# A minibinder for a fungal family 13 glycoside hydrolase

The surface covered by this binder was a sheet of strands, rich in aromatic side chains and bordered by loops and charged residues. It belonged to a family 13 glycoside hydrolase from Basidiomycota, and an 80-residue minibinder lay across it with its second and third helices.

Target sequence: MNNLETKYGWLSAPQAYVSLKHEVDKVIVFERAGVLFIFNFHPTQSFSDYRVGVEESGEYSVVLSSDEKEFGGHERVDTSITHFTTPMEWNNRKNFLQVYIPNRTCLVLAKH

Starting binder: DFNFNFNFDASSDDAFDQALAFIDRLLAAVSPDNRSLRFMLRLLRVAVSDMKAASGGGGFGDFLKDIMETVKEYVEEDLQ

Predicted starting complex, target first:
Amino acid sequence: MNNLETKYGWLSAPQAYVSLKHEVDKVIVFERAGVLFIFNFHPTQSFSDYRVGVEESGEYSVVLSSDEKEFGGHERVDTSITHFTTPMEWNNRKNFLQVYIPNRTCLVLAKH
Amino acid sequence: DFNFNFNFDASSDDAFDQALAFIDRLLAAVSPDNRSLRFMLRLLRVAVSDMKAASGGGGFGDFLKDIMETVKEYVEEDLQ
Repeated sequence: MNNLETKYGWLSAPQAYVSLKHEVDKVIVFERAGVLFIFNFHPTQSFSDYRVGVEESGEYSVVLSSDEKEFGGHERVDTSITHFTTPMEWNNRKNFLQVYIPNRTCLVLAKH
Repeated sequence: DFNFNFNFDASSDDAFDQALAFIDRLLAAVSPDNRSLRFMLRLLRVAVSDMKAASGGGGFGDFLKDIMETVKEYVEEDLQ
């Protein structure tokens, strides 16, 4: 017999979803349990106003950054910025954010 | 050449352990002076470890394989 409880159990569990693997930009984006992880592996290219898909609408802030600012960065990640979602589908997610992603940096964003 | 055996078995019930071990091998290959890349890999390791603790392993094999293959490719380019 089908095990519908197993299937529904998956739907109720924290989700992990890869929304972007950009081979040119070297950017990987995934969500896990409502937390957004952004990795920019590009050795030289930083991206401004980069659209990153998110499933839940709301207000997000960077809660962790591997930014190299401790070694002299000037225009790096500002954790005081509130990122508001736009209700437009992006990367198979219901909304998107626009974020600055410095080269060789990872960011973690969480909803307020 | 970081082309050692990357035969990730996405169907295995130890897929999380394979991913964690692979991240550890990447960290061993990256210079201690490349602090940005090492931090990125450590954060990835934390995320994978958290997913292992929360999920019991089911349904994440393809996700893990996909991420690890991509990270391998990008890290190897950065090490050049």

Every structure and outcome here was computed, and none was measured at the bench. Each mutant carried three replacements in the binder and was compared with the parent, the best design up to that point.

## The middle of the sheet

We began with L44→F, S55→V and I67→M. L44 had rested on the target's F30 and F39, I67 on its V18, and S55 had no steady partner. Predicted affinity was far higher, and this mutant became the parent. In a shifted pose, F44 reached target I28, F30, F39 and F41, while M67 met I28 and F30, and V55 stayed clear. The ring plausibly filled this hydrophobic patch better than leucine, although the gain belonged to the whole set.

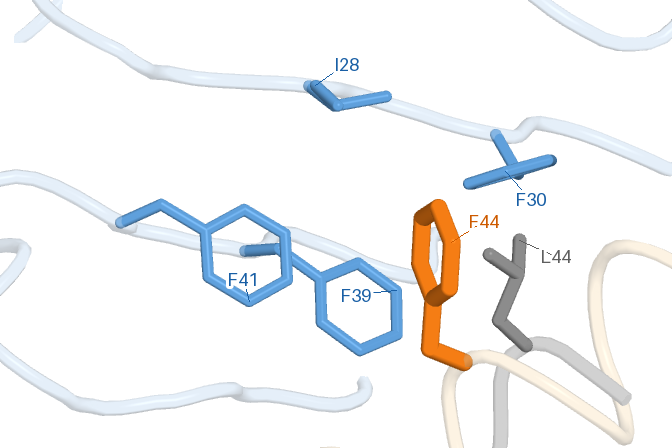
L44→F beside target I28, F30, F39 and F41, with the old side chain gray, the new one orange and target residues blue. Dashes in these pictures mark polar contacts in a single prediction; the text follows the consensus of the predictions, so the two can differ.

## The flanking loops and the sheet between them

Next came D1→G, R35→K and M51→K. R35 had leaned on target F71 and M51 on V18, while D1 lay off the interface. The mutant ranked far worse. The pose shifted, and K35 kept F71, but K51 held nothing steadily and the binder's F63 also left V18. Putting a charge beside that hydrophobic residue may have been costly.

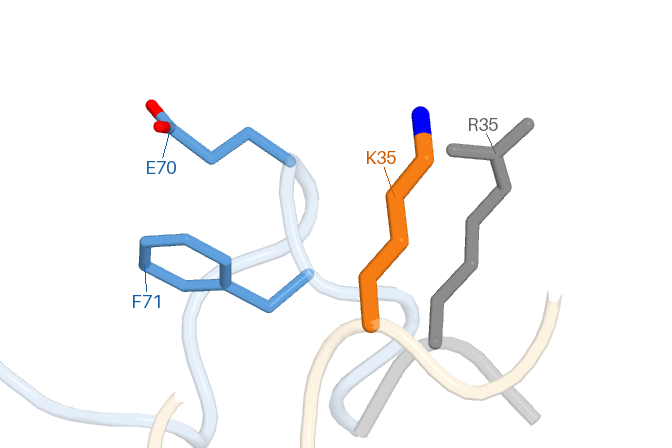
R35→K near target E70 and F71.

R35→Y, Y74→L and E77→R altered the residues touching, respectively, the target's F71, its F41 and R104, and its P43. Predicted binding was weaker. The binder adopted a different pose, with Y35 at target L4, L74 at F71, and R77 hydrogen-bonded to the backbone of S66 and F71. Losing the ring at 74 may have unseated helix 3.

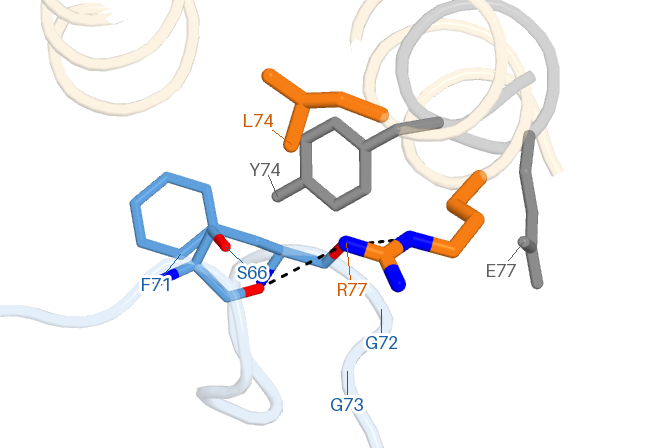
E77→R and Y74→L near target S66, F71, G72 and G73, with the old binder laid onto the new pose.

Another mutant combined L43→F, G58→H and Y74→I. L43 had sat among target F37, F39, C106 and V108, Y74 against F41 and R104, and G58 had no partner. This was computed to be strongly unfavorable. F43 added target L64, but I74 lost R104, and the pose moved, parting binder F44 and M67 from F30. Extra bulk at 43 could have pushed the helix aside.

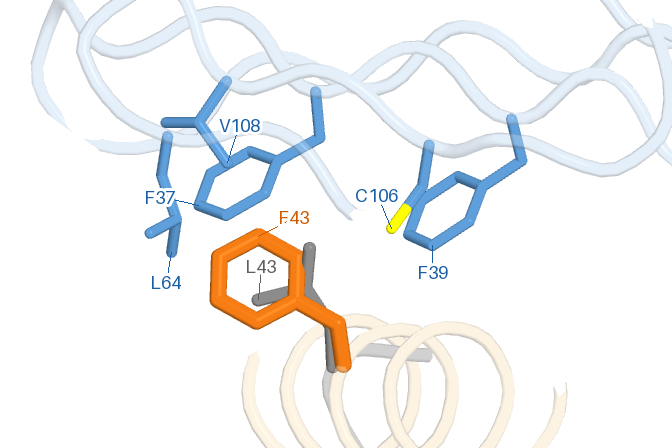
L43→F among target F37, F39, L64, C106 and V108.

Then came A47→N, D66→E and Y74→F. A47 had touched target F30, and Y74 both F41 and R104; D66 had formed a salt bridge with K21, close to the like charge of E23. The mutant ranked better and became the parent. N47 lay against target F30 and F37 and hydrogen-bonded to R32, so an amide seemed to suit this border between rings and charge. E66 touched K21 without the salt bridge or the close approach to E23, and F74 kept tyrosine's partners. No replacement could be credited alone.

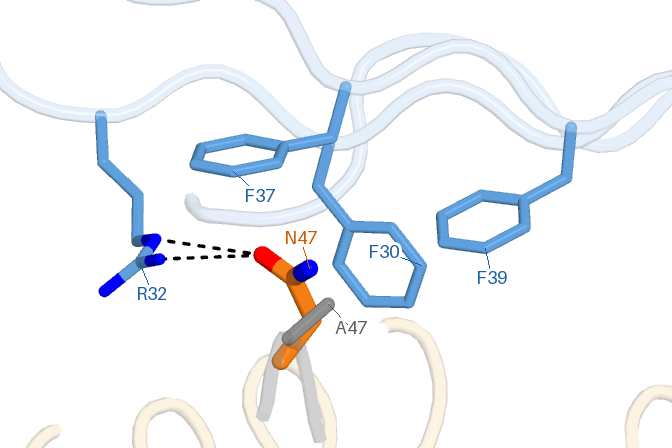
A47→N beside target F30, R32, F37 and F39.

We turned to S36→M, V48→Y and T70→L. S36 had touched target F71 and hydrogen-bonded to the backbone of S66 and F71; V48 had grazed F30, and T70 had met F41. Predicted affinity was much lower. M36 lost the bond to S66, Y48 found no steady partner, and L70 traded F41 for K26. The loop may have needed serine's small, hydrogen-bonding side chain.

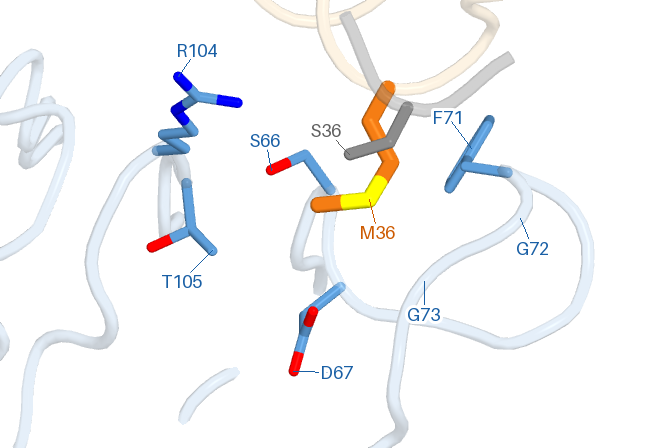
S36→M near target S66, F71, R104 and T105.

## The groove around C106 and the border at R32

F39→N arrived with D62→Y and E66→K. The binder's F39 had nestled against target L64, S66, F71 and C106, E66 had touched K21, and D62 had been free. The mutant ranked far worse, and no reliable placement emerged. Presumably a small amide covered the hydrophobic site poorly, or K66 repelled the target's K21.

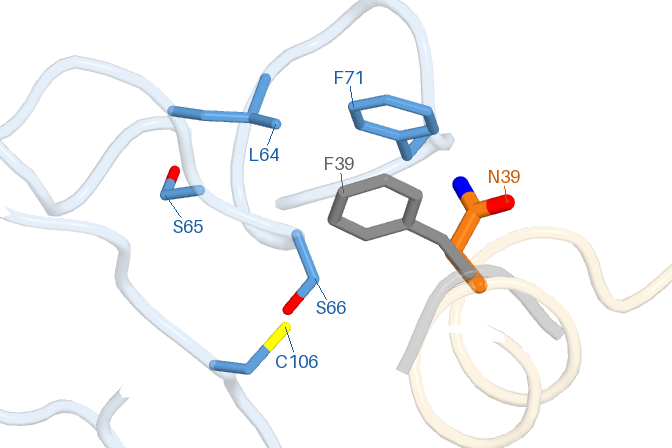
F39→N near target L64, S66, F71 and C106, with the mutant laid onto the parent's pose.

M40→R, L43→Y and N47→L all fell along helix 2. M40 had contacted target F41, R104, T105 and C106; L43 had met F37 and F39; N47 had bonded to R32. The combination was computed to be very unfavorable. Its pose was too uncertain to read, but arginine near target R104, crowding at 43 and a leucine unable to bond to R32 were all possible causes.

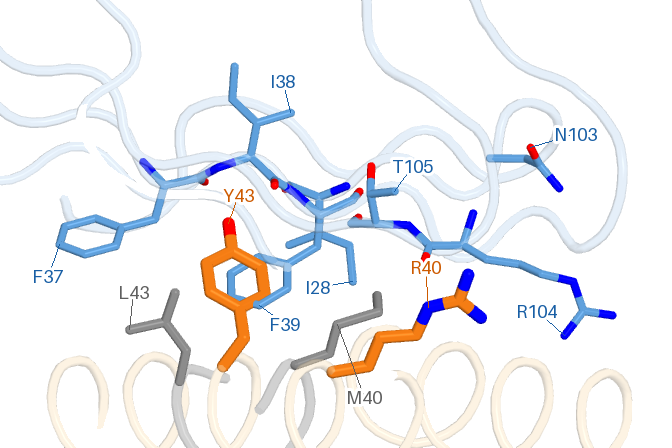
L43→Y and M40→R near target F37, F39, R104 and T105, with the mutant laid onto the parent's pose.

In L43→M, D50→E and A54→V, the old residues had touched target F37 and F39, made a salt bridge with R32, and rested on Y17, respectively. Predicted affinity was essentially unchanged, so the parent stayed. M43 added target C106, E50 touched R32 without the bridge, and V54 moved to W10. Flexible methionine apparently fitted the space that leucine had filled.

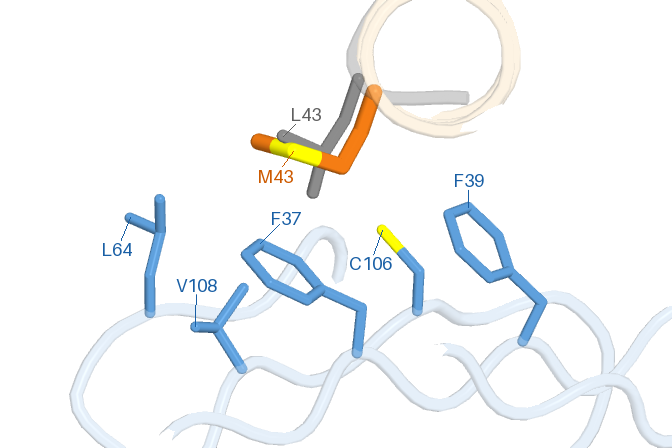
L43→M among target F37, F39, L64, C106 and V108.

## The aromatic patch and its rim

The next set was R35→L, F44→H and E77→K. R35 had touched target F71 and bonded to the backbone of E70, F44 had spanned I28, F30, F39 and F41, and E77 had met P43. Predicted binding was far weaker. The pose shifted, H44 retained only target F39, L35 drifted toward the target's N-terminus, and K77 bonded to the backbone of G72. A smaller, polar ring probably served the hydrophobic patch poorly.

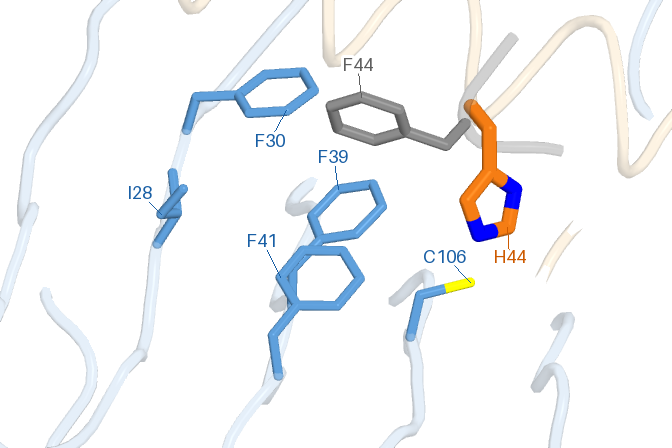
F44→H beside target I28, F30, F39, F41 and C106.

N47→Y, A54→W and E66→W put large rings where the parent had contacted target F30, F37 and R32 from position 47, Y17 from 54, and K21 from 66. The mutant ranked much worse. W66 spread over target K21, H22, E23, K26 and I28, and Y47 and W54 reached A16, but the hydrogen bond to R32 vanished and the pose moved. The added bulk may have displaced the binder.

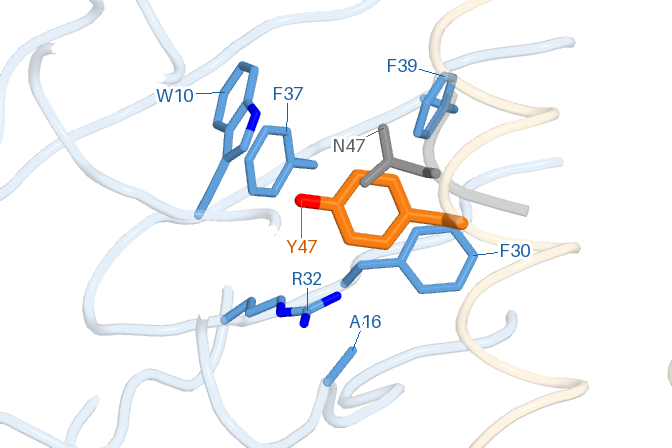
N47→Y near target A16, F30, R32 and F37.

With F39→Y, M51→K and A54→E, we revisited the ring against target L64, S66, F71 and C106, a methionine skimming Y17 and V18, and an alanine on Y17. This mutant was predicted to bind more weakly. Y39 lost target L64, K51 touched V18 and bonded to the backbone of A16, and E54 moved to Q15. Added polarity at these greasy sites was a possible cause.

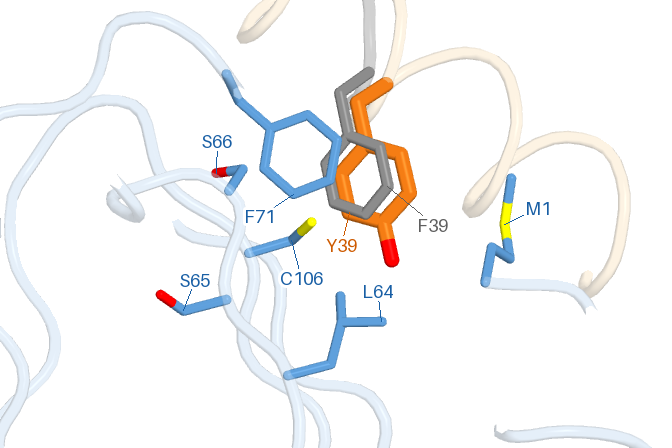
F39→Y near target L64, S66, F71 and C106.

## The S66–F71 loop and its neighbors

R35→K and L43→M returned, now with E77→L. R35 had engaged target E70 and F71, L43 had met F37 and F39, and E77 had touched P43. The ranking hardly moved, and the parent was kept. K35 lost the bond to E70 but held F71, M43 again reached C106, and L77 stayed on P43. Lysine at 35 thus seemed an unlikely sole cause of the earlier decline.

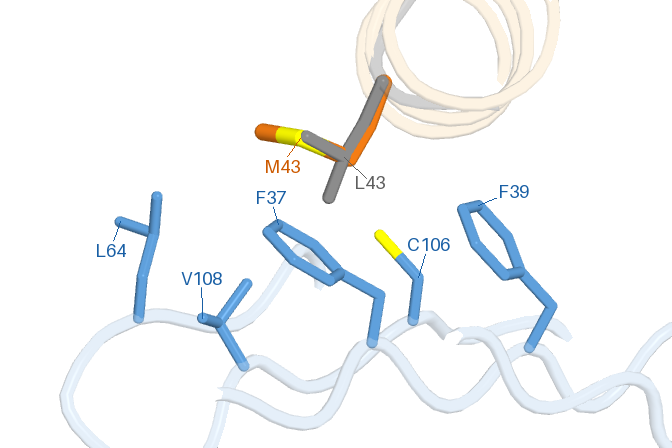
L43→M beside target F37, F39 and C106.

F39→L, E66→L and V71→I followed. Binder F39 had covered target L64, S66, F71 and C106, E66 had met K21, and V71 had met F41. Predicted binding was about as strong as before, leaving the parent in place. L39 kept target S66 and F71, L66 merely brushed E23, and I71 remained on F41. Apparently neither the ring at 39 nor the acid at 66 was essential.

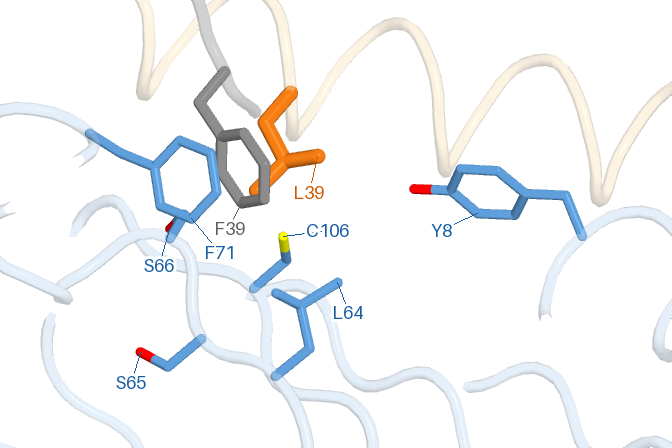
F39→L near target L64, S66, F71 and C106.

## Around F41 and R104

Next were M40→F, M51→R and G59→T. M40 had lain against target F41, R104, T105 and C106, while M51 had only skimmed Y17 and V18, and G59 W10. Predicted affinity was lower. F40 kept methionine's partners and added target F39 and N40, R51 grazed Q15 and A16, and T59 touched nothing steadily. The contacts did not explain the loss, though every mutant with a positive charge at 51 had ranked worse.

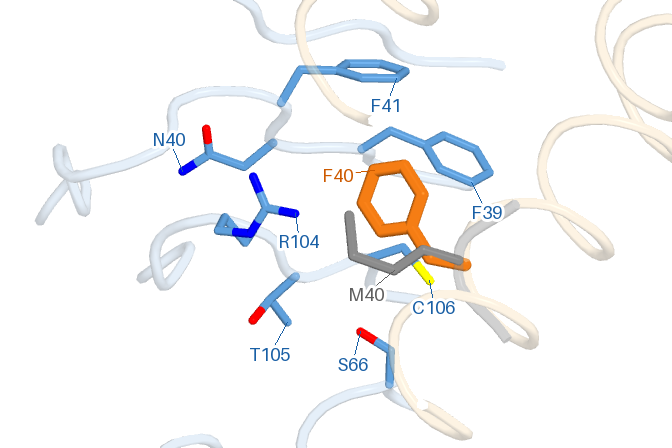
M40→F among target F39, N40, F41, R104, T105 and C106.

F39→V, M40→Q and T70→V changed the neighbors that shared target C106, along with a threonine on F41. The mutant was predicted to bind far more weakly. V39 lost target L64 and C106, Q40 left F41 but bonded to the backbone of R104, and V70 kept F41 and added K26. The new hydrogen bond probably could not repay the lost hydrophobic cover.

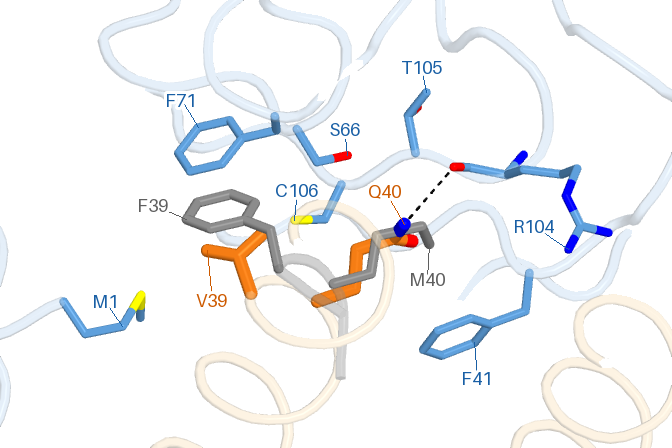
M40→Q and F39→V near target F41, S66, F71, R104 and C106.

Then came N47→E, F74→V and D78→F. N47 had hydrogen-bonded to target R32, F74 had touched F41 and R104, and D78 had formed a salt bridge with R104. This set was computed to be highly unfavorable. E47 gained a salt bridge with R32, but V74 lost R104 and F78 touched it without pairing charges. A weakened hold there, or an acid pressed against the target's phenylalanines, may have outweighed the new bridge.

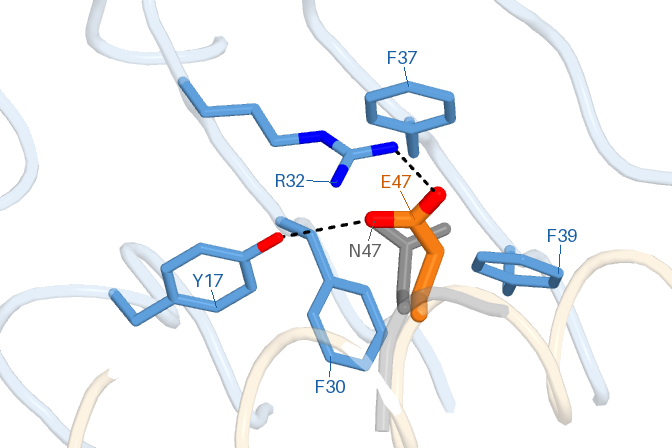
N47→E beside target F30, R32, F37 and F39.

Another set was M40→V, F44→Y and D50→N. M40 had spanned target F41 and R104 through C106, F44 had covered I28, F30, F39 and F41, and D50 had paired with R32. Predicted binding was much weaker. The pose shifted, V40 only grazed target F71, Y44 touched just F41 and C106, and N50 lost the salt bridge. Valine was perhaps too short, and tyrosine's hydroxyl may have been hard to bury.

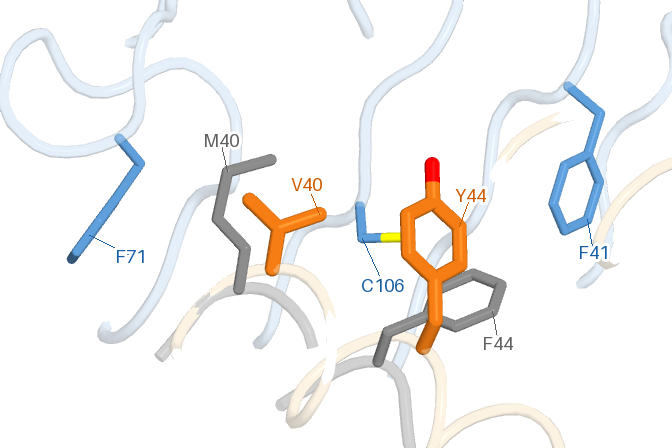
M40→V and F44→Y near target F41, F71 and C106, with the old binder laid onto the new pose.

## The whole interface

The best design was the fifth mutant, carrying L44→F, A47→N, S55→V, D66→E, I67→M and Y74→F. It ranked far better than the start, with a confidently predicted interface.

Final binder: DFNFNFNFDASSDDAFDQALAFIDRLLAAVSPDNRSLRFMLRLFRVNVSDMKAAVGGGGFGDFLKEMMETVKEFVEEDLQ

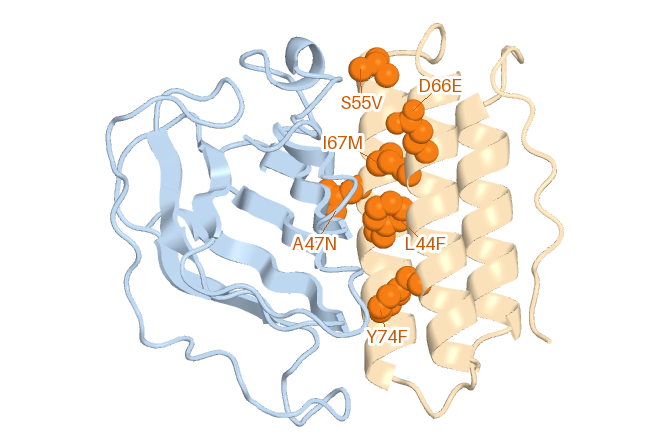
The final complex, with the target pale blue, the binder pale orange and side chains that differ from the start as orange spheres.

Because replacements came in groups, the preferences at single positions remained inferences. The predictions favored a hydrophobic core on helix 2: phenylalanine or leucine at 39 by the target's F71, methionine at 40 between its F41 and C106, leucine or methionine at 43, and phenylalanine at 44 over its I28, F30, F39 and F41. On helix 3, they favored methionine at 67 near target I28 and an aromatic ring at 74 against F41 and R104.

Around that core, they favored serine at 36 for the target's loop backbone, asparagine at 47 and an acid at 50 for R32, and aspartate at 78 for R104. Binder positions 35, 66, 71 and 77 tolerated some change. The predictions argued against polar or short side chains at 39 and 40, polar rings at 44, aromatic bulk at 43 and 47, positive charge at 51, and aliphatic residues at 74. On this surface, they favored a close fit that preserved the pose over simply touching more of the target.